The target is a putative bacterial oxidoreductase.

Target sequence: MPALGFGVFQTPPETTSASVAEALRVGYRLIDTAASYFNEREVGEGIRRSEVDRSDVFVETKIWISDYGYDETLHSFDKSAGKLGVEQIDLLLLHQPVPADFAKTIGAYKALEKLLADGKVRAIGVSNFVPGVLSDLLKETGVIPPR

Starting binder: MLKVSELKNYPLVVPFFLDGIYYLFPAKNKEEFEKFYEKVSKIKFGGDDEEERKKAKEKAKELIKEILKNR

The predicted pose of the binder on its target:
């Protein structure tokens, strides 16, 4: 589904809040951030400054590779959700693979599955994986039931 | 405009980002997720080639339409 999304990559924290609010005012409804952009708090502030309801905003963020592992990724989610000021993140992605430490990548994905099962995220996925790596990951992780 | 509720029954999403546009490929299960990911991974990025980037966007749009048709 194509969406007009506003990415905050390389947006300095001191301008991020205003930029997000303006993007929402002019019609953007998907906000793309990541833990590694160091501006999730300012993204949350921008959403709250806007006159657009949280329920109409699709918030997407990413777990950075230094936070891979089951418990580490759950902790990273709590930090991101707290910074954003939201109870639920719409899409949570693994930012990129860590081929040299695949066990940590498996743990991170299992954490995403847990967050999904608990209703803390609406959807999960991966970014910058090649299909073979994704296939290997899915062999080591659970099935996400349809709702 | 993208409605947040349109994705609530599709817990697995393959993202494809090009030129400020997010192409989301929502999947209902692991089998669809892997299938969509493989198809999306075959879309050649154009790098700095504007015509190839245009072709990539058209392929992404076609794949989204195909997925939605089967829902």
């Amino acid at each position: 589904m194509p969406a007009l999304g506003f990415g905050v990559f390389q947006t300095p924290p001191e301008t991020t809040s205003a930029s997000v609010a303006e993007a929402l005012r002019v019609g953007y409804r998907l906000i793309d951030t990541a833990a590694s952009y160091f501006n999730e708090r300012e993204v949350g502030e921008g959403i709250r400054r806007s006159e657009v309801d949280r329920s109409d905003v699709f918030v997407e963020t990413k777990i950075w590779i230094s936070d891979y592992g089951y418990d580490e990724t759950l902790h990273s989610f709590d930090k991101s959700a707290g910074k954003l000021g939201v109870e639920q993140i719409d899409l949570l992605l693994l930012h990129q693979p860590v081929p040299a430490d695949f066990a940590k990548t498996i743990g991170a994905y299992k954490a995403l599955e847990k967050l999904l099962a608990d209703g803390k995220v609406r959807a999960i996925g991966v970014s910058n994986f090649v299909p073979g790596v994704l296939s290997d990951l899915l062999k080591e992780t659970g099935v996400i039931p349809p709702r | 405009m993208l409605k947040v509720s349109e994705l609530k029954n599709y817990p697995l999403v393959v993202p494809f980002f090009l030129d400020g546009i997010y192409y989301l490929f929502p999947a209902k299960n692991k089998e669809e997720f892997e299938k969509f990911y493989e198809k999306v991974s075959k879309i050649k990025f154009g790098g700095d080639d504007e015509e190839e980037r245009k072709k990539a966007k058209e392929k992404a749009k076609e794949l989204i339409k195909e997925i939605l048709k089967n829902r």

None of these binders has been made or tested, so all structures and binding effects are predictions.

Problem: The first trial makes the substitution L12F. The binder's strand residue Leu12 rests against the target's Ile124 and Ile144. How does predicted binding shift, if at all?

Solution: It shifts upward, and this variant becomes the parent sequence. Phe12 touches only Ile124, so the larger ring probably helps by filling this hydrophobic spot better.

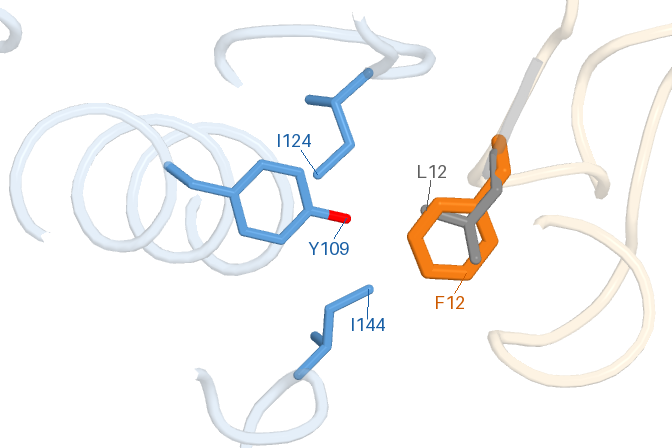
L12F near target Tyr109, Ile124 and Ile144, with the old side chain gray, the new one orange and target residues blue. These views use one predicted model apiece and draw its polar contacts as dashes; the discussion ignores those that don't recur across predictions.

Problem: Say we introduce K30L. The binder's helical Lys30 lies against target Leu138 and hydrogen-bonds to its backbone. Gain, loss, or no real change?

Solution: A large predicted loss. Leu30 meets target Gly142 instead and has no side-chain hydrogen-bond donor, which this site seems to need.

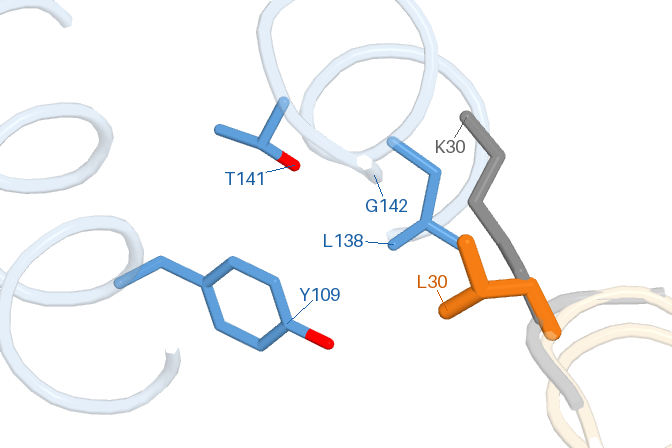
K30L near target Leu138, Thr141 and Gly142.

Problem: Binder Tyr23 contacts target Pro2, while binder Phe33 sits against target Gly125, Leu134 and Leu138. Does Y23K/F33Q leave binding unchanged?

Solution: No, predicted binding drops sharply. The variant cannot be placed reliably on the target. Polar replacements plausibly spoil hydrophobic packing, but neither can be blamed alone.

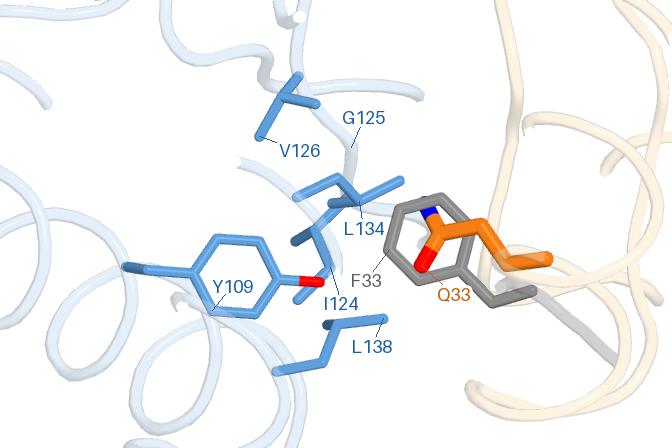
F33Q near target Gly125, Leu134 and Leu138.

Problem: Leu7, in the binder's first helix, touches target Met1 and Phe58. Does L7Y undermine what the parent sequence does well?

Solution: No, it is predicted to keep pace, and is not retained. Tyr7 keeps target Phe58 and trades Met1 for Ala3, apparently an even exchange.

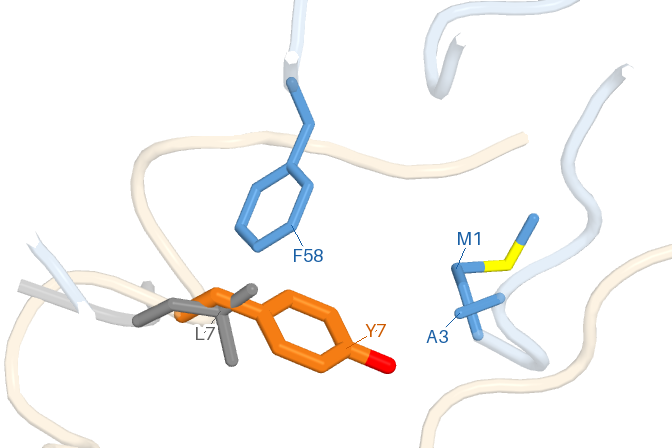
L7Y near target Met1, Ala3 and Phe58.

Problem: The binder's strand residue Tyr22 pairs with the backbone of target Ala3, contacts Gly5, Leu30 and Asp32, and hydrogen-bonds to Asp32. Explain briefly how Y22L affects binding.

Solution: It erodes predicted binding. Leu22 still touches target Leu30 and Asp32, but both hydrogen bonds disappear, as does the backbone bond between binder Leu24 and target Met1. Tyrosine probably helps hold this strand in place.

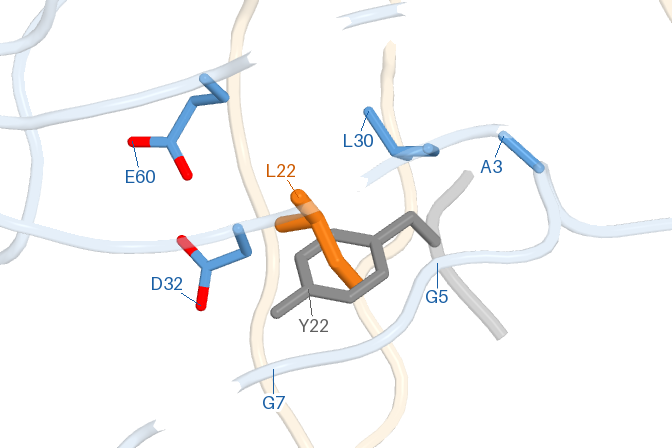
Y22L near target Ala3, Leu30 and Asp32.

Problem: The binder's loop residue Leu2 touches target Ala3 and Phe58, and its helical Glu38 touches target Pro131. Which way, if any, does binding shift with L2N/E38I?

Solution: Predicted binding hardly shifts, and the parent sequence stays. Asn2 finds no lasting partner and Ile38 only grazes Pro131. A new salt bridge between binder Lys30 and target Glu113 may help compensate.

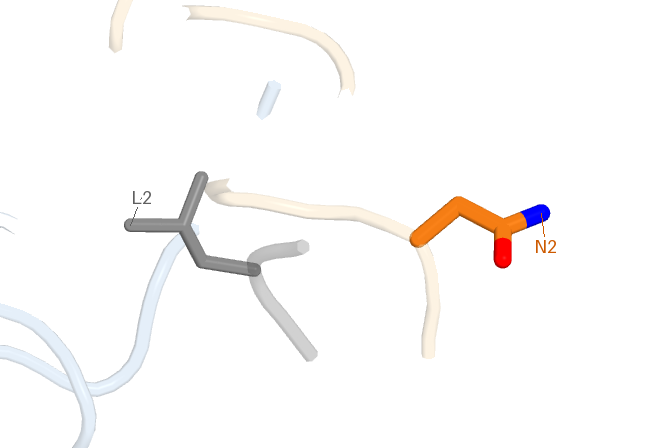
L2N, with the old binder laid onto the new pose and no target residue close enough to draw.

Problem: Say we introduce L24F/Y37Q. Binder Leu24 touches target Leu30 and pairs with the Met1 backbone. Binder Tyr37 covers target Val126, Phe129, Pro131 and Leu134, hydrogen-bonding to the Phe129 backbone. Gain, loss, or no real change?

Solution: No real change is predicted, and neither substitution is kept. The binder repositions: Phe24 pairs with the target's Ala3 backbone and adds Glu60 and Leu91, while Gln37 keeps only Val126 and Leu134. Gains at one site may offset losses at the other.

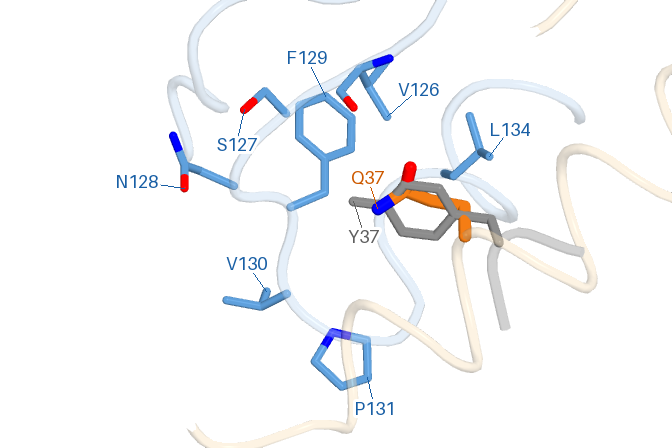
Y37Q near target Val126, Phe129, Pro131 and Leu134.

Problem: Binder Phe12 leans on target Ile124. Does F12V leave binding unchanged?

Solution: No, predicted binding falls steeply. Val12 touches target Ile144 but loses Ile124. Phenylalanine beats both leucine and valine, suggesting that hydrophobic bulk reaching Ile124 matters.

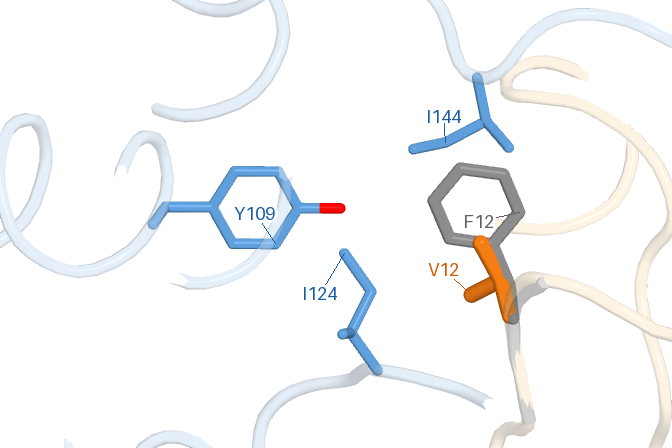
F12V near target Tyr109, Ile124 and Ile144.

Problem: Binder Met1 only brushes target Pro2, while binder Tyr22 hydrogen-bonds to target Asp32 and the Ala3 backbone. Does M1Q/Y22L undermine the parent sequence?

Solution: Yes, predicted binding suffers. Gln1 remains marginal, but the binder moves, and Leu22 pairs with the target's Gly5 backbone and cannot hydrogen-bond to Asp32. Since Y22L also loses alone, it is the likely cause.

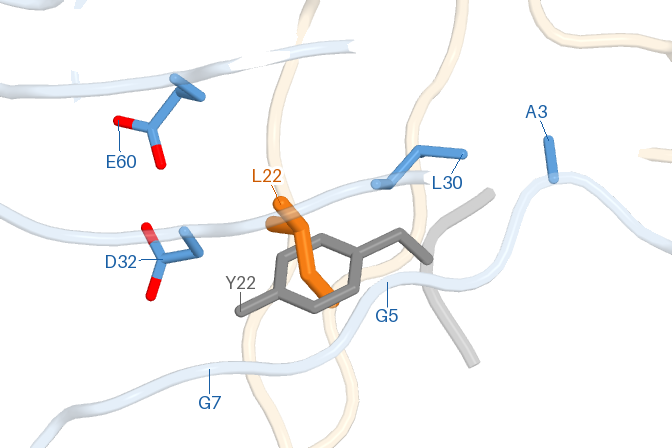
Y22L near target Ala3, Gly5 and Asp32.

Problem: Ser41, in the binder's second helix, touches target Pro131. Explain briefly how S41W affects binding.

Solution: It boosts predicted binding and joins the parent sequence. Trp41 spreads across target Phe129, Val130 and Pro131, probably burying nonpolar surface that serine is too small to cover.

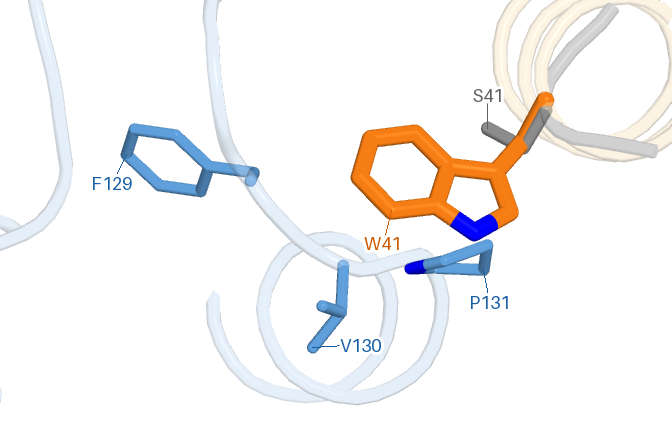
S41W near target Phe129, Val130 and Pro131.

Problem: The binder's loop residue Pro11 contacts target Leu116 and makes a backbone hydrogen bond with Ile124. Binder Tyr23 touches target Pro2. How does binding shift, if at all, with P11F/Y23V?

Solution: Predicted binding shifts far downward, with no dependable placement of the binder. Losing proline's rigidity or tyrosine's ring could be responsible. Both variants lacking Tyr23 fare badly, but each carries another substitution.

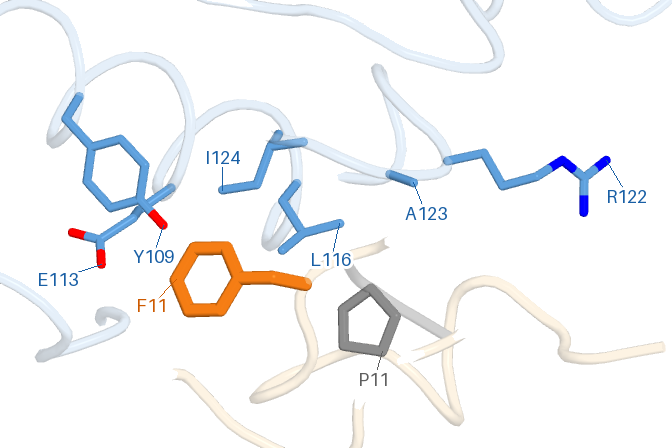
P11F near target Leu116 and Ile124, with the variant laid onto the earlier design's pose.

Problem: Say we introduce V4L. Val4, in the binder's first helix, nestles against target Asp56, Val57 and Phe58. Gain, loss, or no real change?

Solution: A predicted loss. Leu4 keeps target Phe58 but swaps the others for Ala3, Arg29 and Leu30, and binder Leu24 loses its hold on Phe58. The longer side chain may crowd this corner.

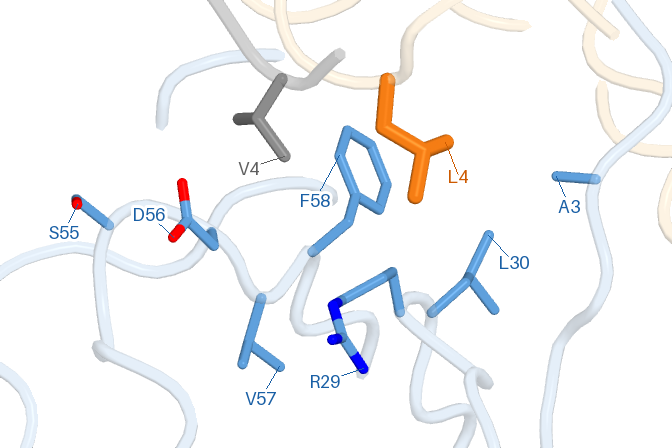
V4L near target Arg29, Asp56, Val57 and Phe58.

Problem: The binder's strand residue Leu18 has no consistent target contact, while its Lys30 touches target Leu138 and hydrogen-bonds to that backbone. Does L18V/K30R leave binding unchanged?

Solution: No, predicted binding goes up, and both substitutions enter the parent sequence. Arg30 keeps the Leu138 interactions, forms a salt bridge with target Glu113, hydrogen-bonds to Thr141 and touches Gly142. Val18 still has no steady partner, so arginine's charged, multi-donor tip is the likelier explanation, though it is not tried alone.

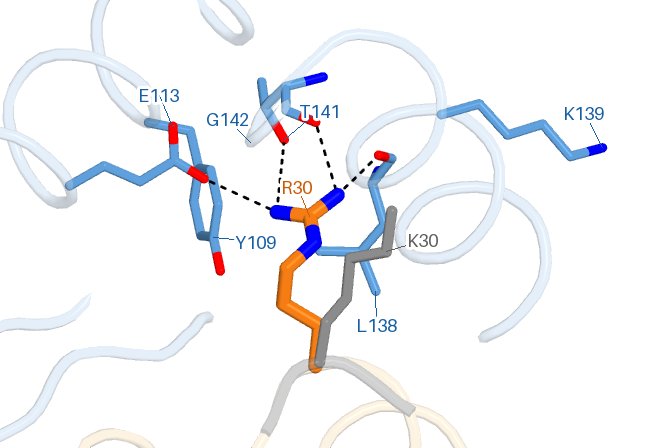
K30R near target Glu113, Leu138, Thr141 and Gly142.

Problem: Binder Met1 has no steady hold on the target, and binder Glu38 touches target Pro131. Does M1H/E38T undermine the parent sequence?

Solution: No, it is predicted to keep pace, and is not retained. His1 skims target Gly27 and Thr38 maintains the Pro131 contact, suggesting that both positions are tolerant.

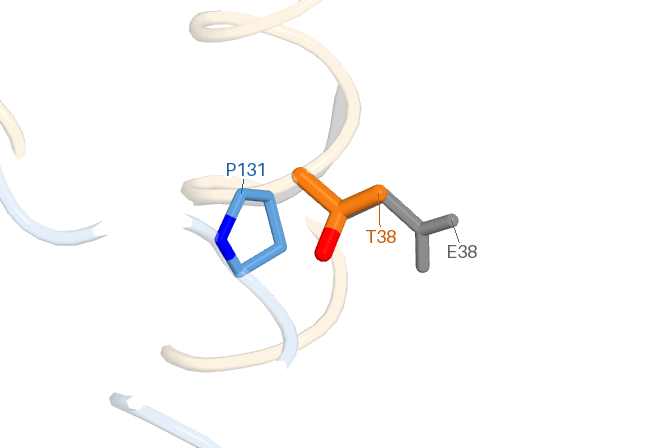
E38T near target Pro131.

Problem: The binder's loop residue Lys3 makes only glancing contact with target Met1. Explain briefly how K3S affects binding.

Solution: It erodes predicted binding. Ser3 is just as marginal, so its own contacts do not explain this. The effect may be indirect, since binder Leu2 loses target Ala3 and Phe58, and binder Val4 loses Val57.

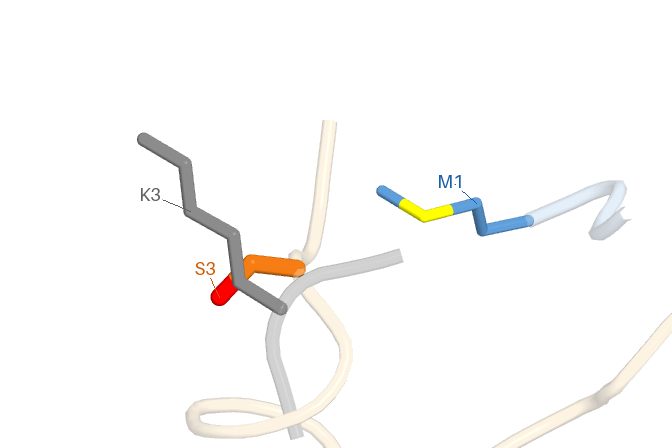
K3S near target Met1.

Problem: Binder Leu24 pairs with the target's Met1 backbone and rests against its Leu30 and Phe58. How does binding shift, if at all, with L24Y?

Solution: Predicted binding shifts sharply downward. Tyr24 hydrogen-bonds to target Asp32 and Glu60 but gives up Phe58 and the backbone pairing. Phenylalanine is tolerated here, albeit alongside Y37Q, so burying the hydroxyl among acidic groups may cost more than the new bonds repay.

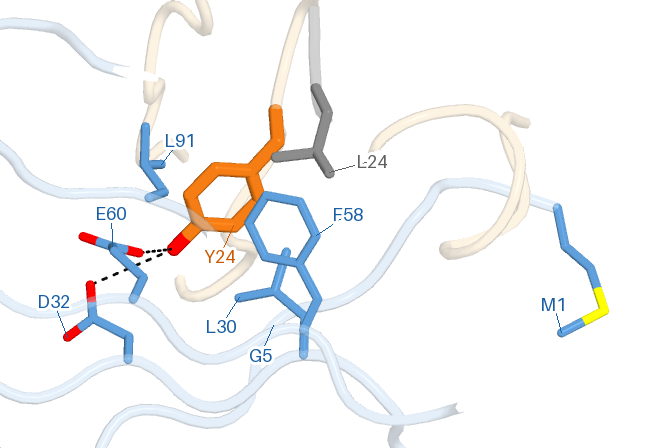
L24Y near target Leu30, Asp32, Phe58 and Glu60.

The best design carries L12F/L18V/K30R/S41W and is predicted to bind far better than the starting binder.

Final sequence: MLKVSELKNYPFVVPFFVDGIYYLFPAKNREEFEKFYEKVWKIKFGGDDEEERKKAKEKAKELIKEILKNR

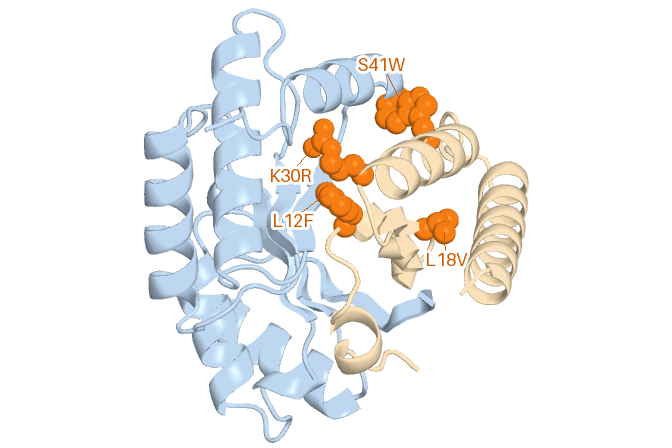
The final complex, with the target pale blue, the binder pale orange and side chains that differ from the start as orange spheres.

The predictions favor a binder that pairs with the target's backbone in two places: binder Pro11 and Val13 with target Ile124, and binder Tyr22 and Leu24 with target Ala3 and Met1. Along these stretches they favor a bulky aromatic at position 12, a tyrosine at 22 that reaches target Asp32, and a nonpolar side chain at 24.

On the binder's second helix, they favor a positively charged hydrogen-bond donor at 30, facing target Glu113 and the Leu138 backbone, and tryptophan at 41, over target Phe129 to Pro131. Binder Phe33 and Tyr37 cover the hydrophobic surface between them, though their separate contributions are unresolved. Positions 1, 7 and 38 appear more forgiving.

The predictions disfavor valine at 12, leucine at 4, 22 or 30, serine at 3, tyrosine at 24, and replacing Tyr23 together with Pro11 or Phe33. New contacts offer no assurance of better predicted binding when they displace existing packing or backbone pairing.